Shaping a minibinder against PqqD

How can a small protein grip a surface where oily and aromatic side chains lie among charges and backbone groups that water already satisfies? That is the problem posed by this site of strands, helices and loops on coenzyme PQQ synthesis protein D (PqqD) from Clostridia. Every structure and every judgment about binding here comes from computation, not from experiment.

Target sequence: MIKREGRVKIKNMPNVTELAGEKVMVDFTHGKYFMLKGVGNDIWEMLEDEIEVDSIIERLLQEYEVEEEQCVGSTIKFLEQLEELEFIEGIV

Starting binder, 94 residues: NKSKEELKKRKKEIEERWEPAAKIIALFMSLVSSDDEGYPLPTFDNPEEMKEYLKEQMKKKGVSNDSDYYILDKIAAEMDELIEEYRKVEDKLN

Predicted starting complex, target first:
């Protein structure tokens, strides 16, 4: 479970295909895939190093005109999807 | 021996076929992504869900057409087949 007060890091690197700043990502081992556009792409690029979830949210609030509550909810939901796919893991 | 080497080669062939299909998907994403919305964050568990999302976005932007929908249908089906075959090859290697 991903919490705002926690940290995240990459666990398993998926196969990534990029064109024009968009990414299509696949985990061939588990037969799962997803695409990244816009904000999801930005978040993925922040995960190069272990990072606090609050730091991700702060950067997104600086970059996008979005209400904080929406940003927090959508970001945590996105990170939880990546965790379910085992691309990342949460650290307390 | 012969079986393991052939299976490893097949995995590489699948990855090579995946790349062009994924680039076509990324192209469709770029056609719909330059608009206004980085939120909510879209994610998908399979090519079918991704295909339906792209069709919906193209319709919303008024750029939908039958030729692009046909291409998306074909690409999503191919990606599903490649993922399924890859998993079967992995199972045989393990």

The binder meets the target with three helices, a short strand and nearby loops. Each step mutates the best design so far and is compared with it.

What happens with F44D in the binder's strand and P47E in its second helix? Predicted affinity decreases, and the starting design stays. Binder Phe44 originally rests on target Met35, and Pro47 on target Tyr33. The variant cannot be placed reliably, but carboxylates are plausibly poor partners for these largely nonpolar side chains.

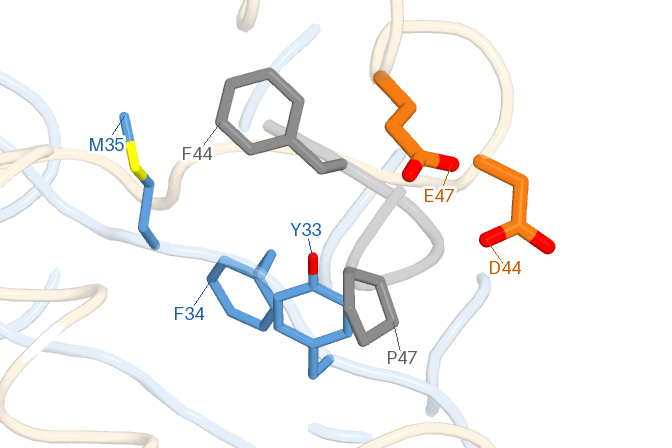
F44D and P47E are overlaid on the earlier pose near target Tyr33, Phe34 and Met35, with old side chains gray, new ones orange and target residues blue. The close-ups each come from a single predicted structure, whose polar contacts are dashed; the text follows the consensus of the predictions, so the two can differ.

How do A22R and S33T fare? They are predicted to diminish binding and are dropped. Beforehand, Ala22 in the first helix sits against target Thr17 and Val24, while the binder's loop residue Ser33 hydrogen-bonds to target Glu22. No dependable pose emerges afterward. Arginine may be too large for the alanine's space, though its effect cannot be separated from the threonine's.

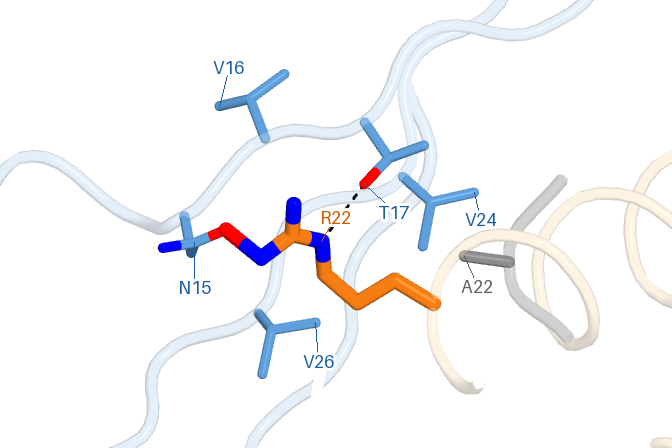
A22R is shown with target Asn15, Thr17, Val24 and Val26.

What do two leucines, A26L and R87L, bring? Predicted affinity is about unchanged, so neither is kept. In the first helix, Ala26 touches target Leu19, whereas Leu26 also reaches Thr17, Glu18, Glu22, Lys23 and Val24. However, binder Ala22 and Ile25 lose target Val24. In the third helix, Leu87 meets target Thr29 where the arginine met His30 and Gly31. The gains and losses may simply cancel.

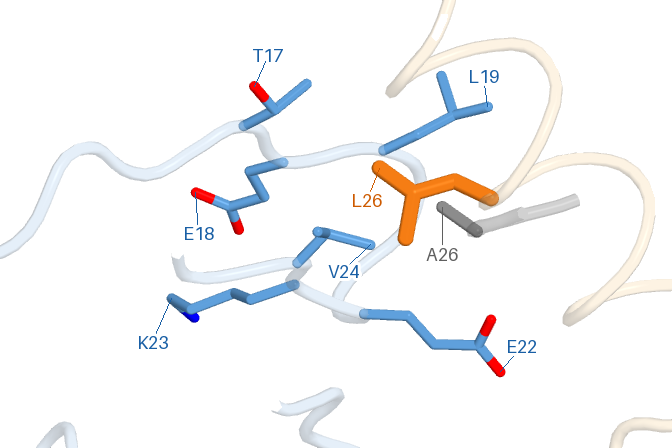
A26L is shown with target Thr17, Leu19, Glu22 and Val24.

What follows from L41D, L54M and E90R? The trio is predicted to diminish binding and is discarded. In the starting binder, Leu41 on the strand lies against target Val39, Ser74 and Phe78, Leu54 in the second helix touches target Met35, and Glu90 in the third hydrogen-bonds to target Thr29. The new contacts are uncertain. Placing a charge in the leucine's mostly oily surroundings is one likely cost.

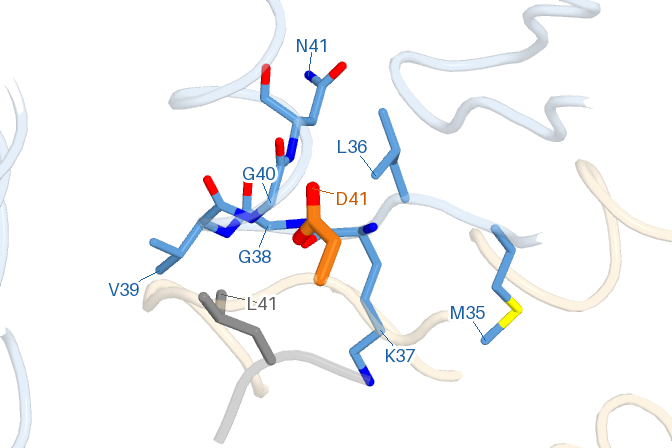
L41D is overlaid on the earlier pose beside the target stretch from Met35 to Asn41.

How does the binder respond to V32Q in its first helix and M79F in its third? Predicted affinity decreases, and both are left behind. Binder Val32 only grazes target Lys37, as Met79 does target Val24. With such light original contacts and no trustworthy pose for the variant, the contacts do not explain the loss.

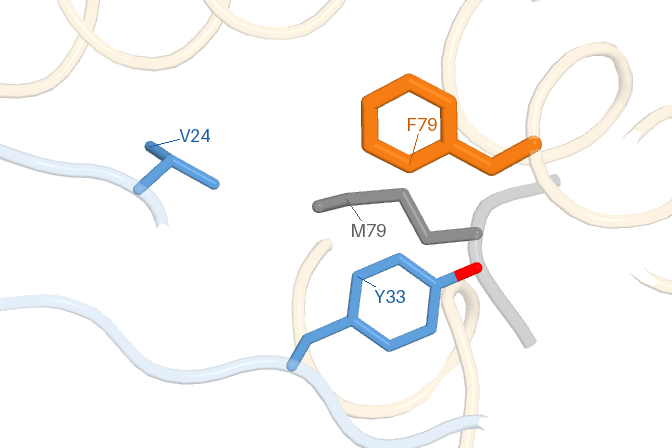
M79F is shown with target Val24 and Tyr33.

What about L41T, P42R and E90D? Predicted binding holds roughly level, and the starting design remains the best so far. These mutations replace the leucine against target Val39, Ser74 and Phe78, the proline against target Lys37 and the glutamate bonded to target Thr29. The variant's placement is uncertain, so why it tolerates these changes is unclear.

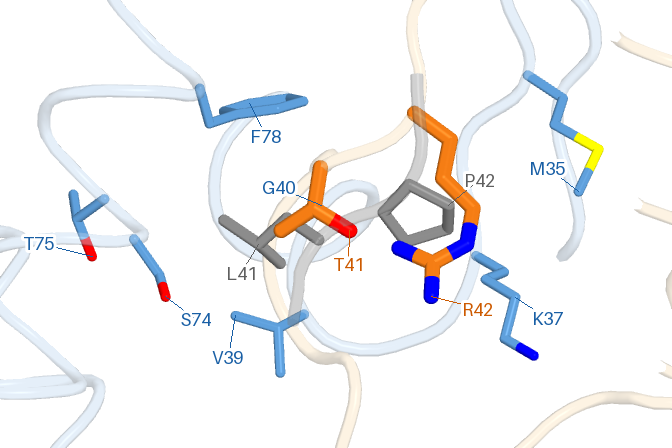
L41T and P42R are overlaid on the earlier pose near target Lys37, Val39, Ser74 and Phe78.

Where do L41W and E84S lead? They are predicted to boost binding, and both are carried forward. Binder Trp41 retains the leucine's contact with target Phe78 and trades Val39 and Ser74 for Phe34, Met35, Leu36, Lys37 and Gly40, adding a backbone hydrogen bond to target Gln81. Next door, binder Pro42 gains a backbone-to-backbone hydrogen bond with target Met35. Position 84, in the third helix, has no lasting contact before or after. The broad indole ring therefore seems the likelier contributor, covering nonpolar surface and perhaps settling the strand against the target's own, although it is not tested alone.

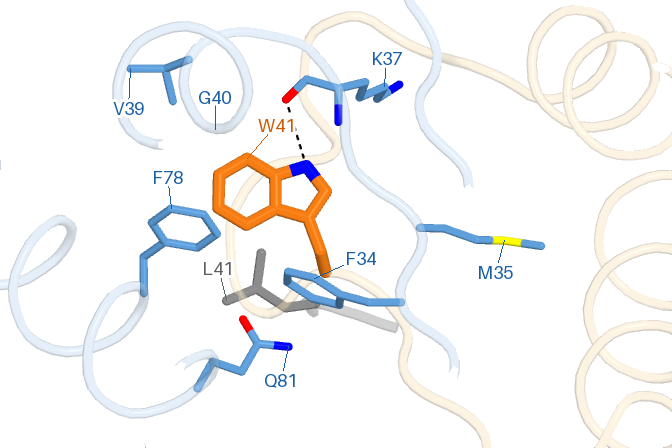
L41W is shown with target Phe34, Met35, Phe78 and Gln81, with the old binder overlaid on the new pose.

What is the effect of Y39P and P47A? Predicted affinity increases, and the pair joins the design. In the loop before the binder's strand, Tyr39 lies against target Ser74 and Lys77, while Pro39 meets Ser74 and Phe78. Binder Ala47 preserves the contact with target Tyr33, and binder Arg87 gains a hydrogen bond to the backbone of target Thr29. Proline may stiffen the loop while offering a nonpolar ring to the phenylalanine, but either mutation could be responsible.

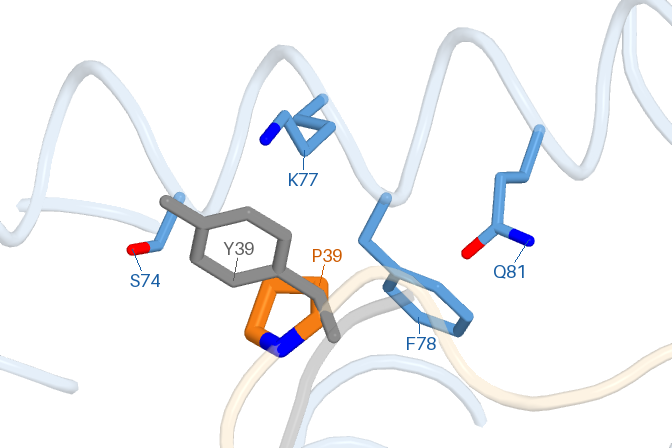
Y39P is shown with target Ser74, Lys77, Phe78 and Gln81.

How do the first-helix neighbors A26K and L27M perform? Predicted affinity decreases, so neither is adopted. Binder Lys26 keeps target Leu19 and adds Val24, but Met27 loses the leucine's faint touch on Leu19. Along the same helix, Glu19 loses its hydrogen bond to target Thr17, Ile25 leaves target Val24, and Met29 leaves target Glu22. Since leucine was tolerated at position 26, a charge beside oily residues is a more plausible problem than size alone.

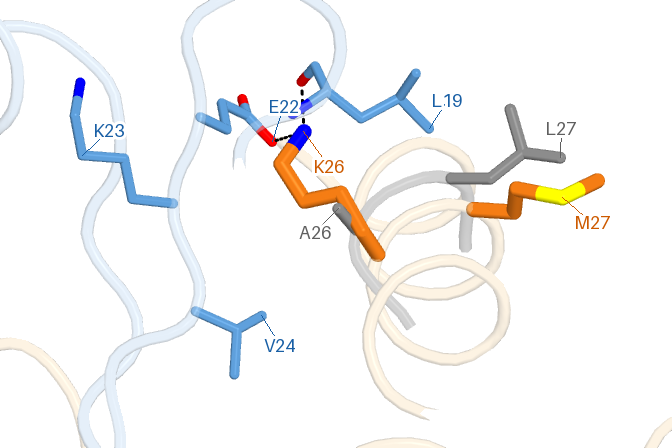
A26K and L27M are shown with target Leu19, Glu22, Lys23 and Val24.

What comes of M29I with Y53E? This pair is predicted to diminish binding and is set aside. Binder Ile29 still touches target Glu22 and Met35, exchanging Lys23 for Lys37. In the second helix, Tyr53 leans on target Met35, which Glu53 hardly reaches. Binder Pro42 also stops packing against that methionine, and binder Glu19 loses target Thr17. Thinner nonpolar cover over Met35 may account for the decline.

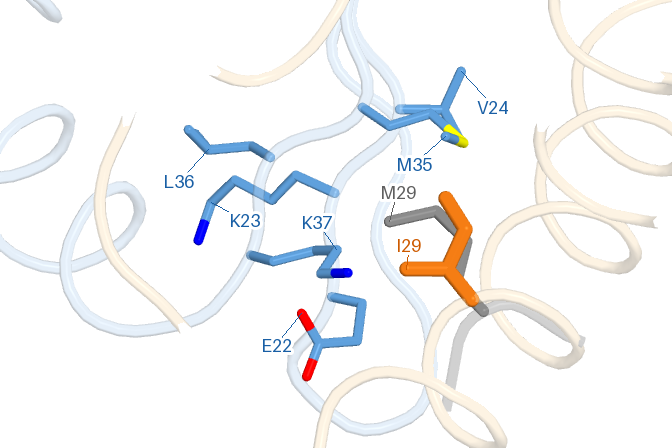
M29I is shown with target Glu22, Lys23, Met35 and Lys37.

What changes with W18F, S33N and I83V? Predicted affinity increases, and all three are retained. In the first helix, Phe18 touches target Val26, Phe28 and Tyr33, just as the tryptophan did. In the third, Val83 maintains the isoleucine's contact with target Phe28. Binder Asn33 keeps the hydrogen bond to target Glu22 and now also nestles against it, while binder Glu19 loses target Thr17. Smaller nonpolar groups appear sufficient around Phe28, but such similar contacts give no clear reason for the gain.

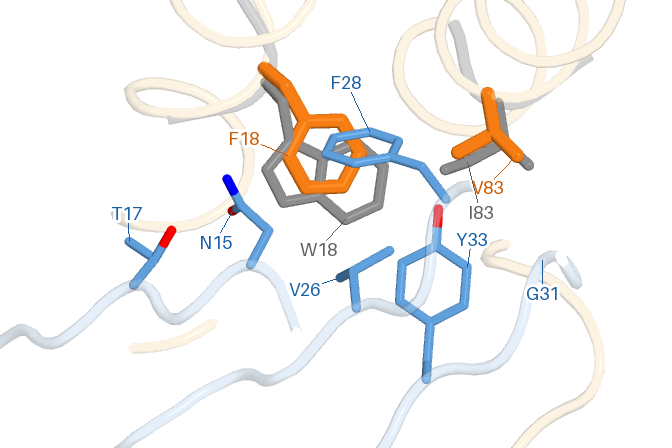
W18F and I83V are shown with target Val26, Phe28 and Tyr33.

How do L54N and R87H compare with the best design so far? They are predicted to diminish binding and are not kept. Binder Leu54 presses on target Met35, which Asn54 merely brushes. Binder His87 preserves the arginine's contacts with target Thr29 and adds a hydrogen bond to the backbone of Phe28. That bond may fail to repay the loss of an oily neighbor for the methionine.

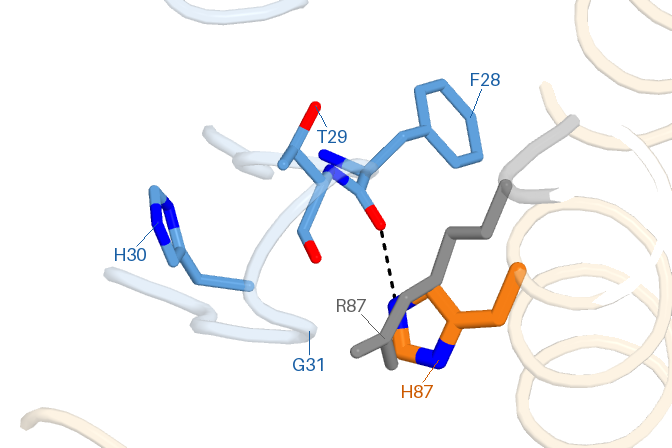
R87H is shown with target Phe28, Thr29, His30 and Gly31.

What results from M29L, E37K and P42L? Together they are predicted to boost binding, giving a new best design so far. Binder Leu29 keeps target Glu22 and Met35, and binder Leu42 keeps both the backbone bond with target Met35 and the contact with target Lys37. The binder's own Lys37, in a loop, just grazes that target lysine, where the glutamate had no regular partner. The larger shifts are nearby. Binder Pro39 releases target Ser74, Lys77 and Phe78, while Pro40 takes over Phe78 and pairs its backbone with that of target Lys37. Binder Trp41 also reaches target Leu82. Longer backbone pairing is a reasonable explanation, though no single mutation can claim it.

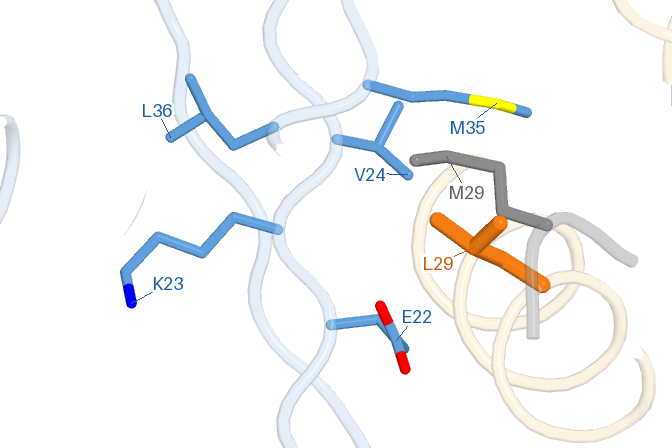
M29L is shown with target Glu22, Val24 and Met35.

What do S30A, G38D and P40E do? Predicted affinity decreases, and the set is dropped. Position 30 in the first helix skims target Ala20 and Glu22 with either side chain. In the loop, Asp38 lightly touches target Lys37, Gly38 and Val39, where the glycine made no stable contact. Binder Glu40 retains the backbone bond to target Lys37 and adds a salt bridge with it, but gives up the proline's contact with target Phe78. An ion pair competing with water may be worth less than that packing.

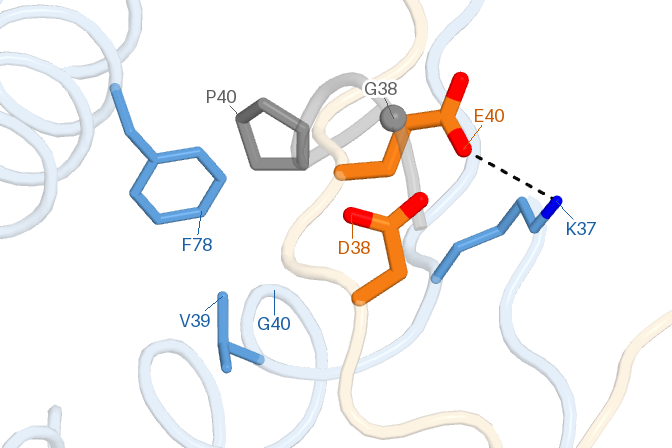
P40E and G38D are shown with target Lys37, Val39, Gly40 and Phe78.

And G38D with P40E, leaving Ser30 in place? These too are predicted to diminish binding and are rejected, so the loss does not require S30A. Binder Asp38 now hydrogen-bonds to target Ser74, and Glu40 again swaps target Phe78 for the salt bridge with target Lys37. The loop may depend on glycine's flexibility, proline's ring or both.

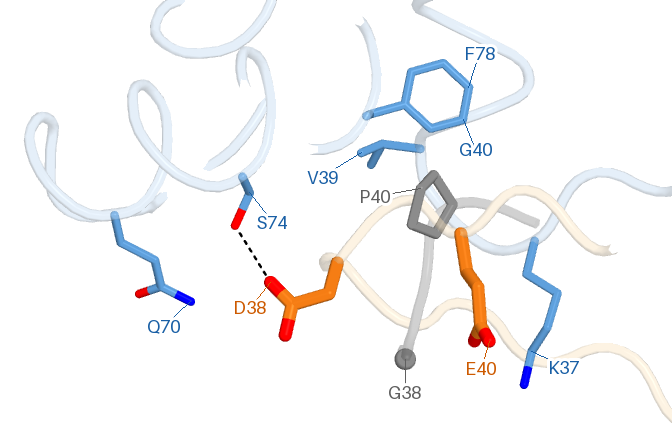
P40E and G38D are shown with target Lys37, Gln70, Ser74 and Phe78.

How does the design fare with W41V and R87Q? Predicted affinity decreases, so tryptophan and arginine stay. Binder Trp41 contacts target Phe34, Leu36, Phe78, Leu82, Leu85 and Phe87 and hydrogen-bonds to Gln81. Valine reaches only Leu36, Phe78 and Gln81, without the hydrogen bond. Binder Gln87 keeps target Thr29, loses His30 and adds a bond to the backbone of Phe28. An underfilled hydrophobic pocket is the likeliest cause, although the glutamine may contribute.

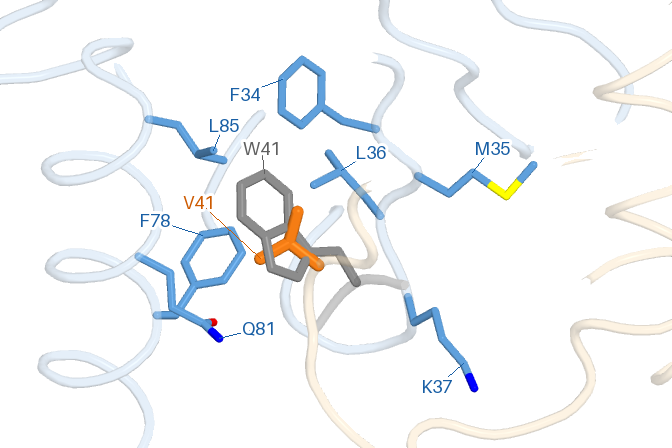
W41V is shown with target Phe34, Leu36, Phe78, Gln81 and Leu85.

The best design overall comes from the step that introduces M29L, E37K and P42L. It also carries W18F, S33N, Y39P, L41W, P47A, I83V and E84S. Its predicted binding is far better than that of the start, and its interface is modelled with confidence.

Final sequence: NKSKEELKKRKKEIEERFEPAAKIIALFLSLVNSDDKGPPWLTFDNAEEMKEYLKEQMKKKGVSNDSDYYILDKIAAEMDELVSEYRKVEDKLN

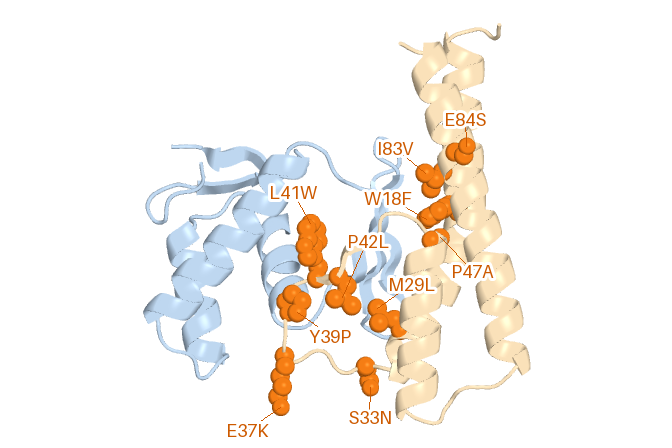
The whole final complex is shown with the target pale blue, the binder pale orange and side chains that differ from the start as orange spheres.

What, then, does this target want? Because the mutations come in groups, each preference is an inference. The predictions favor a binder strand and adjoining loop whose positions 40, 42 and 44 pair backbone to backbone with target Lys37, Met35 and Tyr33. They favor a large aromatic at binder position 41, with tryptophan filling the pocket lined by target Phe34, Leu36, Phe78, Leu82, Leu85 and Phe87, and a glycine and two prolines leading into it.

Around this anchor, the models favor largely nonpolar cover for target Met35 from binder Leu29, Phe44, Met50, Tyr53 and Leu54, and for target Phe28 from binder Phe18, Val83 and Tyr86. Alanine suffices at binder positions 22, 26 and 47. Polar contacts complete the interface, with binder Arg87 and Glu90 bonding to target Thr29, Asp80 to target Tyr33 and Asp45 to target Lys32. The predictions disfavor combinations that put charges at binder positions 22, 26 or 41, place acidic or small polar groups over target Met35, shrink the tryptophan, or trade the loop's nonpolar packing for a salt bridge.